Antibody Fv design against sporulation protein YabP from Carboxydocella

Target sequence: MESKKTVTGQRLEVLNREEVIITGVEHVDSFDEQVISLKTNLGNLILKGEGLNITQLNMEEGKLVVQGYLYSLTYAETKGGKSKGIFDKLLK

Starting heavy chain (HC) and light chain (LC), each numbered sequentially: VH: QVQLQESGPGLVAPSQSLSITCTVSGFSLTKYPINWVRQPPGKGLEWLGMIINEGLANYNSALKSRLSISKDNSKSQVFLKMNSLHTDDTARYYCARAYNGYLDYWGQGTTLTVSS VL: DIVLTQSPASLSASVGETVTITCRASGNIRGLLAWYQQKQGKSPQLLVYSASTLADGVPSRFSGSGSGTQYSLKINSLQPEDFGSYYCQHYWGLPPTFGGGTKLEIK

Folding the sequences together gives this model.
Amino acid sequence: MESKKTVTGQRLEVLNREEVIITGVEHVDSFDEQVISLKTNLGNLILKGEGLNITQLNMEEGKLVVQGYLYSLTYAETKGGKSKGIFDKLLK
Amino acid sequence: QVQLQESGPGLVAPSQSLSITCTVSGFSLTKYPINWVRQPPGKGLEWLGMIINEGLANYNSALKSRLSISKDNSKSQVFLKMNSLHTDDTARYYCARAYNGYLDYWGQGTTLTVSS
Amino acid sequence: DIVLTQSPASLSASVGETVTITCRASGNIRGLLAWYQQKQGKSPQLLVYSASTLADGVPSRFSGSGSGTQYSLKINSLQPEDFGSYYCQHYWGLPPTFGGGTKLEIK
């Protein structure tokens, strides 16, 4: 198949909203059972849910597996500028 | 061969601090979360915390104010530190490797006795 | 935090008997349950993960089952080397808590 030159990419798989498989992960910034914050090759990624746990980790491949019930998965850019109250309400 | 081995001071006076070292071999600390678990004499297992990445940790909430988990990936070592010890902290302390969330390899444990 | 309640706390059985240990979770853990065996004076060892999958090298006389909030470990044809303590642990979220343990004594 095509193995001579590959394009760097990212894959997100969400299985039954109870398992998330992510490639392209560069760093886990924080984690608990409600929020996992990641830096990825395509920007910052925030997972929100309940019962979240990081069950597999391979930083050489940039692969992360999260189990738990997923509420949302959001790419978040945190560049420049300050946020006012109205922006905070929109982001919540 | 996957191995984990804990080493610590054995006997410590109350109010002092604990430092236990987990030395691992046969796998990379950058690929597996490391968990700390303790077991008081004759009692069950208590999860203390886990560490991932370059040093991001999550702790048992009841002990969080006294616990610190850190690691040195280049030395294949994970460290458990606990402040303000008292006799209830007497236990066997284990480090264990997590895979898919469960603990597939355990160290042999090291006993801490807190006594005047 | 999810609380795991194991029962019984202790039991005695003869070689050749079948025993069952239960683990009840205070909330749905989606089958993310492990069982560990701890022989006296030794560290725990993984027996079962994902509720029903045997770890490598574990004899087939061990079996795990359950879903939701109720789980069990069954040991068929009990052998002398099976005595010790057994612990369940969940890994649905954080903290991944342990059950209180079951001490199995062989007569």
């Amino acid at each position: 198949m095509e193995s001579k030159k590959t394009v760097t990419g990212q894959r997100l798989e969400v299985l039954n909203r109870e398992e998330v498989i992510i490639t392209g992960v560069e760093h886990v910034d924080s984690f608990d059972e409600q929020v996992i914050s990641l830096k990825t090759n395509l920007g910052n990624l925030i997972l929100k849910g309940e019962g979240l746990n990081i069950t597999q980790l391979n930083m050489e491949e940039g692969k992360l597996v999260v189990q738990g019930y997923l509420y949302s998965l959001t790419y978040a850019e945190t560049k420049g500028g300050k946020s006012k109250g109205i922006f905070d309400k929109l982001l919540k | 061969q996957v191995q984990l081995q804990e080493s610590g001071p054995g006997l410590v006076a109350p109010s002092q601090s604990l430092s236990i070292t987990c030395t691992v071999s046969g796998f990379s600390l950058t690929k597996y979360p490391i968990n700390w678990v303790r077991q008081p004499p004759g009692k069950g297992l208590e999860w203390l915390g886990m560490i991932i990445n370059e040093g991001l940790a999550n702790y048992n909430s009841a002990l969080k104010s006294r616990l610190s988990i850190s690691k040195d990936n280049s030395k294949s070592q994970v460290f458990l530190k606990m402040n303000s010890l008292h006799t209830d902290d007497t236990a066997r302390y284990y480090c264990a490797r997590a895979y898919n969330g469960y603990l597939d390899y355990w160290g042999q444990g090291t006993t801490l006795t807190v006594s005047s | 935090d999810i609380v795991l309640t194991q029962s019984p706390a202790s039991l005695s059985a003869s070689v050749g008997e079948t025993v069952t240990i239960t683990c009840r979770a205070s909330g749905n853990i989606r089958g993310l349950l492990a069982w560990y065996q701890q022989k006296q004076g030794k560290s725990p060892q993984l027996l079962v993960y994902s509720a029903s999958t045997l770890a490598d090298g574990v004899p087939s006389r061990f079996s795990g089952s359950g879903s939701g909030t109720q789980y069990s470990l069954k040991i068929n044809s009990l052998q002398p080397e099976d005595f010790g303590s057994y612990y369940c642990q969940h890994y649905w979220g954080l903290p991944p808590t342990f059950g209180g343990g079951t001490k199995l004594e062989i007569k």

All structures and effects described here came from computational prediction and may not reflect real binding.

The first step was HC T30R, in CDR-H1, and its predicted effect on affinity was a decline from the starting design, the initial parent. HC Thr30 had only grazed target Leu57, and with arginine the complex could not be modelled reliably. The long side chain may have been hard to accommodate, but the contacts did not show why.

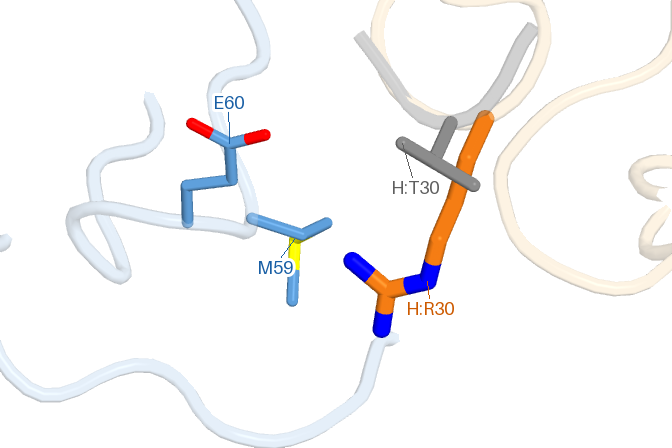
HC T30R overlaid on the parent's pose near target Met59 and Glu60, with the old side chain gray, the new one orange and target residues blue. Dashes in these pictures mark polar contacts in a single prediction; only those that persist from model to model count as bonds in the text.

HC E54F, in CDR-H2, was expected to weaken binding. HC Glu54 had hydrogen-bonded to target His27, which a phenyl ring cannot do, and the variant found no dependable binding mode. Losing that polar pairing was a plausible cause, and the parent was kept.

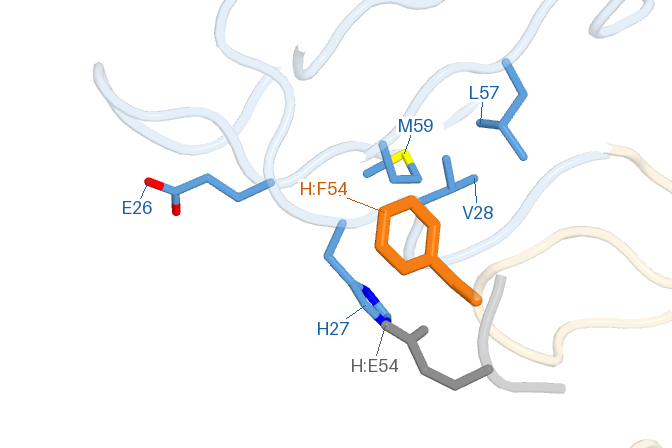
HC E54F overlaid on the parent's pose near target His27 and Val28.

HC M50S with LC G93R and L94D amounted to a large predicted setback. HC Met50 had lightly touched target Phe31. In CDR-L3, LC Gly93 had made a backbone hydrogen bond with target Gly51, and LC Leu94 had rested on target Phe31, Glu33 and Asn53. The variant could not be placed with confidence. An aspartate beside target Glu33 may have been repelled, though no mutation was tested alone.

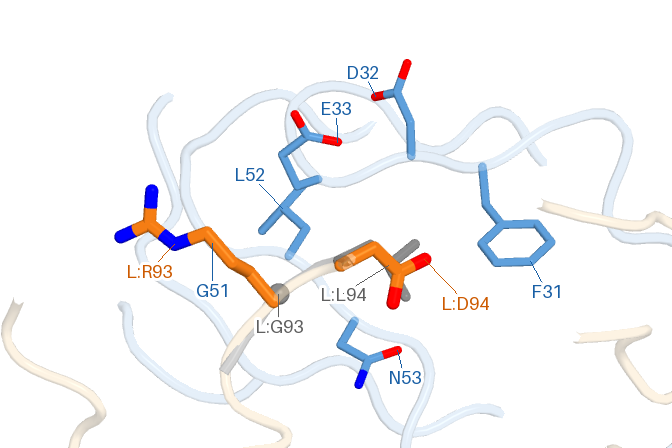
LC L94D and G93R overlaid on the parent's pose near target Phe31, Glu33, Gly51 and Asn53.

Modelled binding strength for the HC P33L variant was far higher than for the parent. HC Pro33, in CDR-H1, had made no consistent contact, whereas leucine packed against target Ile54 and Leu57, two hydrophobic residues of one strand. Its neighbours engaged too: HC Thr30 gained a backbone hydrogen bond with target Met59 and a hydrogen bond to target Glu60, and HC Lys31 settled against target Asn58. Leucine probably covered a nonpolar patch that proline could not reach, and may have let the loop sit closer. This variant became the parent.

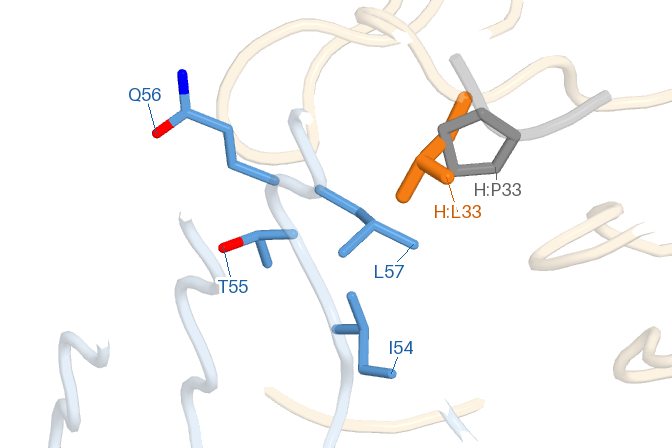
HC P33L beside target Ile54, Thr55, Gln56 and Leu57.

With HC L56F, N58S and G101M, the binder was predicted to hold the target much less tightly. It also adopted a different pose. HC Leu56 had lain against target Val28 and Ser30, while phenylalanine met target Phe31 instead, and HC Ser58 lost the asparagine's contact with that residue. In CDR-H3, HC Met101 reached target Gln56 and Leu57 but lacked the glycine's backbone hydrogen bond with target Thr55. The new packing apparently did not repay these losses, and the mutations were dropped.

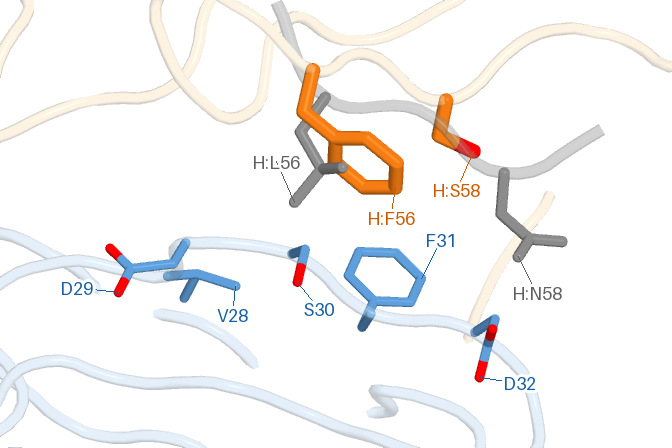
HC L56F and N58S beside target Val28, Ser30 and Phe31.

For HC L33H, the affinity prediction was a steep decline from the parent. Histidine hydrogen-bonded to the backbone of target Ile54 but gave up leucine's packing on target Ile54 and Leu57. The contacts that HC Thr30 and Lys31 had gained with leucine disappeared as well. HC Asn53 picked up target Leu57 and HC Glu54 leaned on target His27, yet the result suggested that nonpolar packing at HC position 33 was worth more. Leucine stayed.

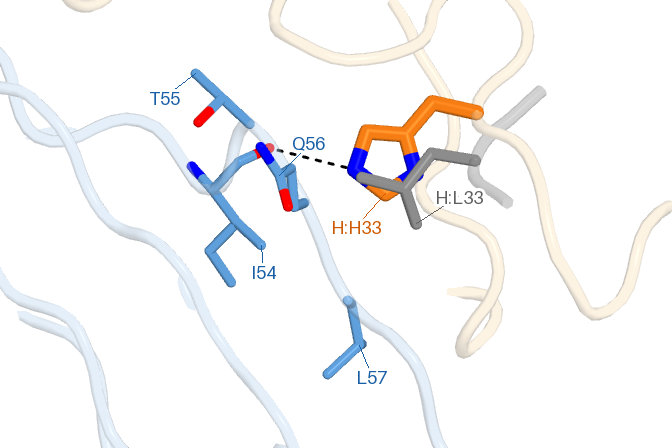
HC L33H beside target Ile54 and Leu57.

HC Y99R, in CDR-H3, was expected to weaken binding greatly. HC Tyr99 had only brushed target Thr55 and Gln56, yet the arginine variant had no reliable pose and was discarded. Such light contacts did not explain the loss; the ring may have helped to shape the loop.

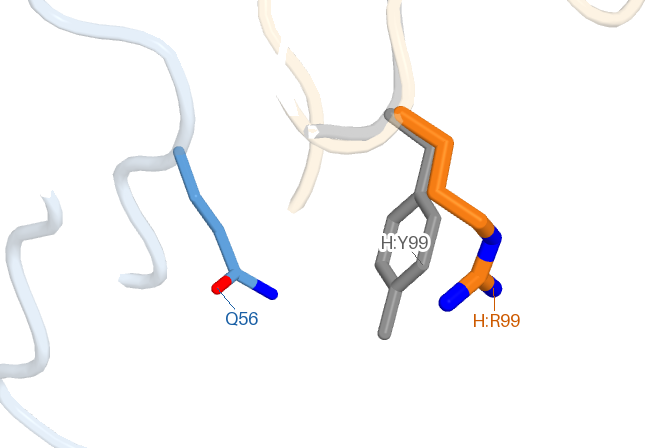
HC Y99R overlaid on the parent's pose near target Gln56.

The step combining HC T30N, HC I52W and LC G93F was a major setback in the predictions. HC Thr30 had hydrogen-bonded to target Met59 and Glu60, HC Ile52 had fitted against target Val28, Phe31 and Ile54, and LC Gly93 had skimmed target Gly51, Leu52 and Asn53. The variant's placement was uncertain. Large rings replacing isoleucine and glycine could have crowded the interface, but the blame could not be divided. The parent was unchanged.

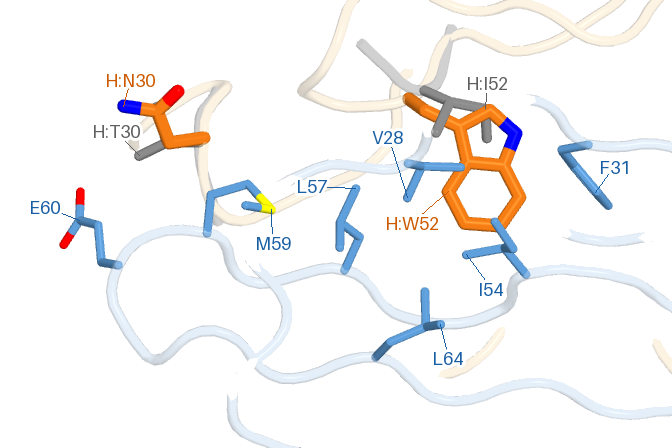
HC I52W and T30N overlaid on the parent's pose near target Val28, Phe31, Ile54, Met59 and Glu60.

Computed binding strength for HC Y32R, in CDR-H1, fell far below the parent's. HC Tyr32 had made only a glancing contact with target Leu57. Arginine formed a salt bridge with target Glu60, while LC Leu32 lost its packing on target Gln67. These changes did not readily explain so large a drop. An exposed salt bridge may have added little, whereas the tyrosine may have supported its loop. Tyrosine was retained.

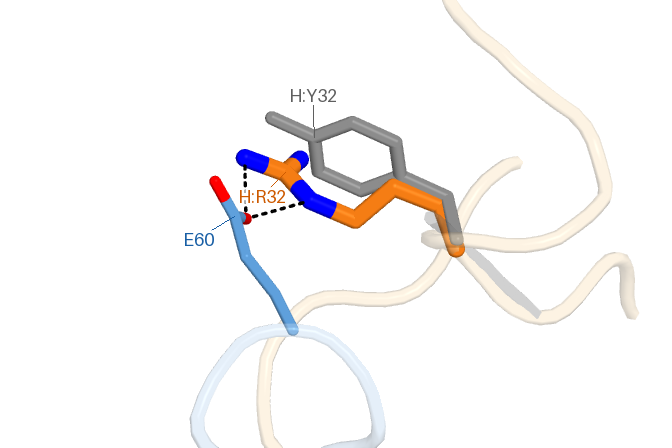
HC Y32R near target Glu60, with the parent overlaid on the variant's pose.

With LC G93P, the binder appeared in the model to bind about as tightly as before. Proline lost the glycine's faint contacts with target Gly51, Leu52 and Asn53, and its neighbours rearranged. The LC Tyr91 backbone hydrogen-bonded to target Asn53, and LC Trp92 left target Glu18, packed on target Gln67 and hydrogen-bonded to the backbone of target Gly51. Gains and losses seemed to cancel, and the mutation was not adopted.

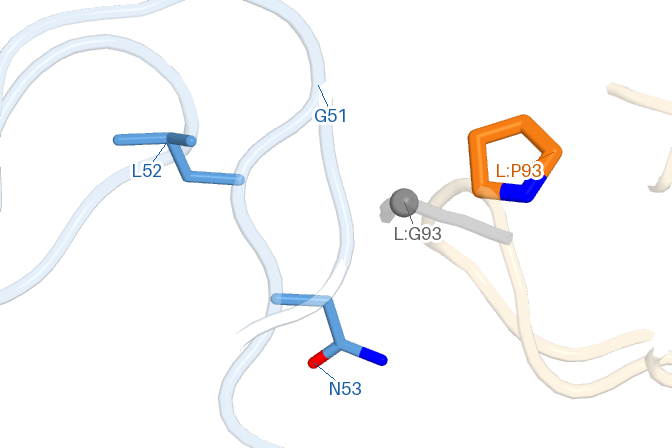
LC G93P beside target Gly51, Leu52 and Asn53.

For HC N53M, N58K and Y99K together, predicted affinity declined sharply from the parent. In CDR-H2, HC Asn53 had packed on target His27 and hydrogen-bonded to it and to the backbone of target Val28, a role methionine is poorly equipped to fill. HC Asn58 had rested on target Phe31, and HC Tyr99 had lightly met target Thr55 and Gln56. No trustworthy pose emerged, and the set was dropped. The decline echoed the earlier positive charge at HC position 99, although any of the mutations could have contributed.

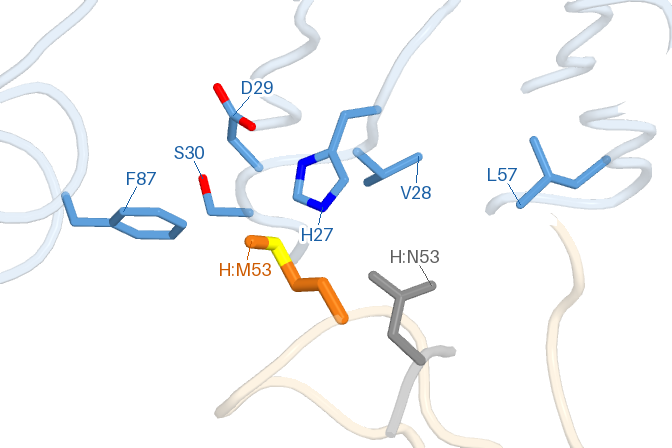
HC N53M beside target His27, Val28 and Leu57.

HC S28T, in CDR-H1, was expected to leave binding essentially as it was. Serine and threonine both hydrogen-bonded to target Glu60, so the hydroxyl was preserved and the extra methyl group apparently added nothing. Serine remained in the parent.

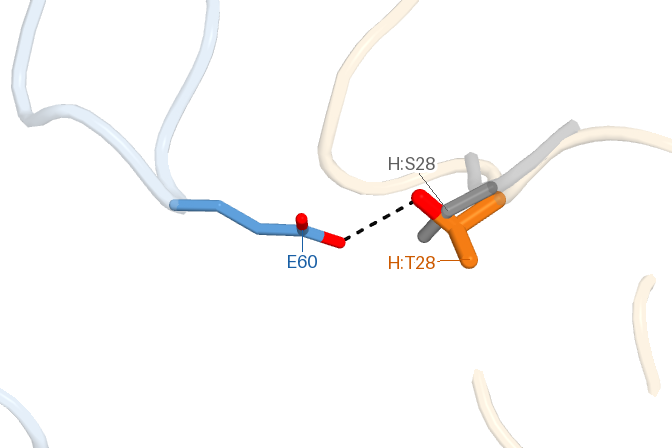
HC S28T beside target Glu60.

LC L94S came out as a predicted improvement. Leucine had packed on target Phe31, Glu33 and Asn53. Serine gave up the first of these, kept the others, and added a hydrogen bond to target Glu33 and a backbone hydrogen bond with target Gly51. Further away, HC Leu33 gained packing on target Thr55 and HC Met50 on target Ile54, and HC Asn58 hydrogen-bonded to target Asn53, while LC Leu32 came off target Gln67. A small, neutral hydrogen-bond donor probably suited this polar, acidic spot better than leucine. The variant became the new parent.

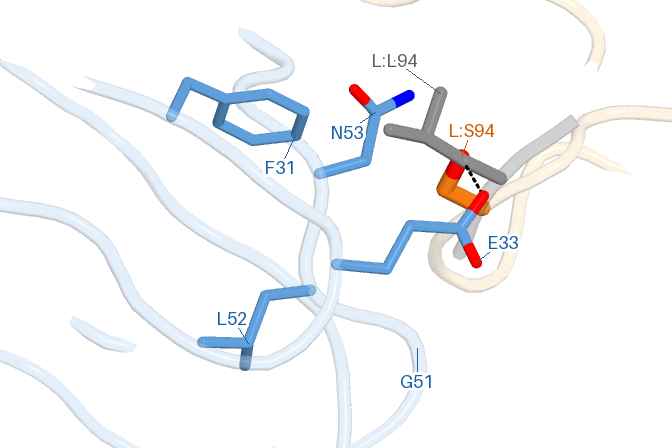
LC L94S beside target Phe31, Glu33, Gly51 and Asn53.

Binding strength for the variant carrying HC K31F, LC R30F and LC G93D was predicted to be far lower than for the parent. HC Lys31 had packed on target Asn58 and formed a salt bridge with target Glu60, and LC Arg30, in CDR-L1, had formed another with target Glu18. Phenylalanine could replace neither charge, and aspartate added a negative one where LC Gly93 had skirted target Gly51, Asn53, Gln67 and Gly68. The variant had no convincing pose and was set aside. Poorer charge complementarity was a likely reason, though the mutations were not separated.

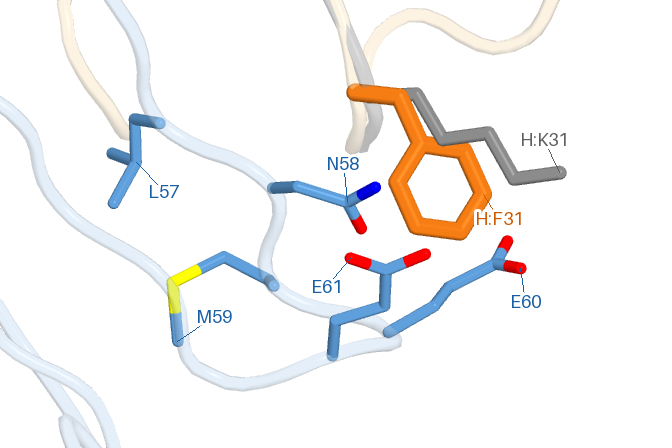
HC K31F overlaid on the parent's pose near target Asn58 and Glu60.

With LC L32D, W92F and G93N, the modelled binder held the target about as tightly as the parent did. LC Asp32, in CDR-L1, hydrogen-bonded to target Gln67, which leucine had only grazed. LC Phe92 kept the tryptophan's contact with target Glu18 but traded its packing on target Gln67 and Gly68 for a backbone hydrogen bond to Gln67, which the LC Tyr91 backbone also bonded. LC Asn93 leaned on target Gly51. The added polar contacts seemed only to offset the lost packing, and the parent stood.

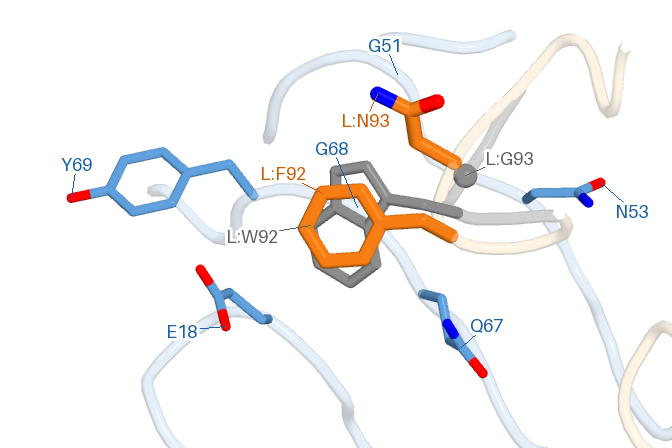
LC W92F and G93N beside target Glu18, Gly51, Gln67 and Gly68.

For HC L33W, the affinity prediction was a large decline from the parent. HC Leu33 had nestled along target Ile54, Thr55, Gln56 and Leu57, and with tryptophan the complex could no longer be modelled confidently. Taken with proline and histidine, this suggested that hydrophobicity alone was not enough and that the site favored leucine's size and shape. Leucine was kept.

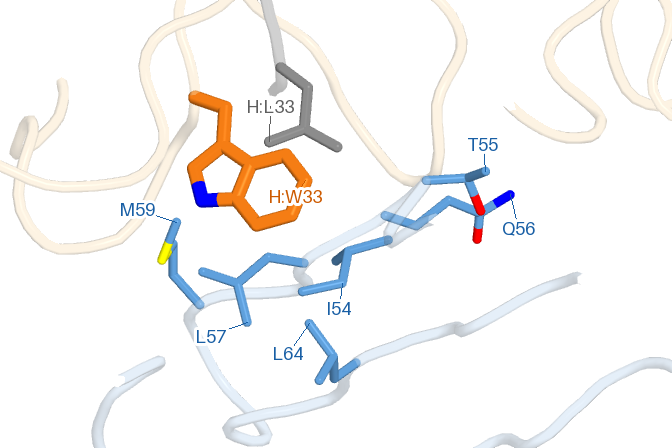
HC L33W overlaid on the parent's pose near target Ile54, Thr55, Gln56 and Leu57.

HC A98V with LC Y91V and P95S was expected to improve binding. In CDR-H3, HC Val98 just reached target Thr55, where alanine had made no lasting contact. In CDR-L3, LC Tyr91 had brushed target Thr55 and Gln67, whereas valine hydrogen-bonded through its backbone to target Asn53; LC Ser95 lost the proline's faint contact with target Glu33. Elsewhere, HC Thr30 gained packing on target Glu60 and HC Asn53 on target His27 and Val28, while HC Leu33 lost target Thr55, and HC Met50 and Ile52 lost target Ile54. The gain may have come from a reseating of the loops, and no single mutation could be credited. All three were carried forward.

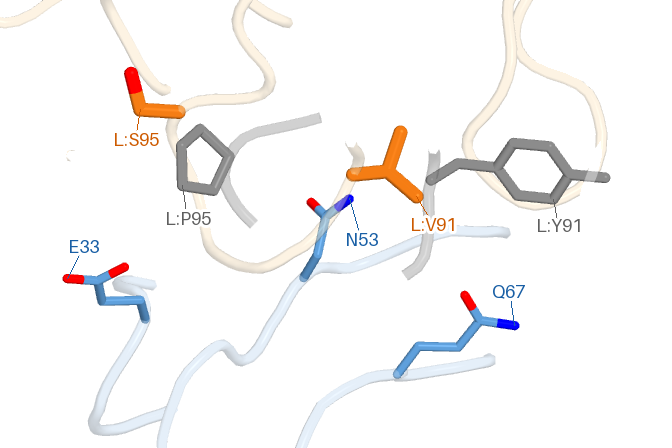
LC Y91V and P95S beside target Glu33, Asn53 and Gln67.

That variant was the best design overall, with a confidently modelled interface and predicted binding far stronger than at the start. It carried HC P33L and A98V, and LC Y91V, L94S and P95S.

Final sequence: VH: QVQLQESGPGLVAPSQSLSITCTVSGFSLTKYLINWVRQPPGKGLEWLGMIINEGLANYNSALKSRLSISKDNSKSQVFLKMNSLHTDDTARYYCARVYNGYLDYWGQGTTLTVSS VL: DIVLTQSPASLSASVGETVTITCRASGNIRGLLAWYQQKQGKSPQLLVYSASTLADGVPSRFSGSGSGTQYSLKINSLQPEDFGSYYCQHVWGSSPTFGGGTKLEIK

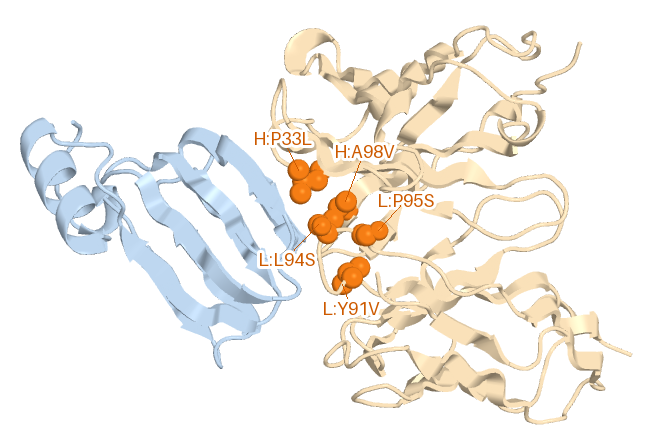
The whole final complex, with the target pale blue, the binder pale orange and the side chains that differ from the start as orange spheres.

Overall, the predictions favored a medium-sized aliphatic side chain at HC position 33, packed on target Ile54 and Leu57. Around it, the best design covered target Val28 and Phe31 with HC Ile52, Leu56 and Asn58, and set HC Asn53 against target His27 and the Val28 backbone. Backbone hydrogen bonds ran from HC Thr30 to target Met59, HC Gly101 to target Thr55 and LC Gly93 to target Gly51, with another from the LC Val91 backbone to target Asn53. LC Trp92 lay on target Glu50, Gly51 and Gly68.

At the acidic edges, the predictions favored a small, neutral polar residue at LC position 94 beside target Glu33. They were also consistent with keeping HC Lys31 opposite target Glu60 and LC Arg30 opposite a target glutamate, initially Glu18 and finally Glu50. Extra positive charge was not rewarded: arginine at HC position 30, 32 or 99 lowered predicted binding each time. The predictions likewise disfavored histidine or tryptophan at HC position 33 and phenylalanine in place of HC Glu54. Combinations that put large side chains at HC position 52 or 101, or LC position 93, also fared poorly in the models, although those mutations were never tested singly.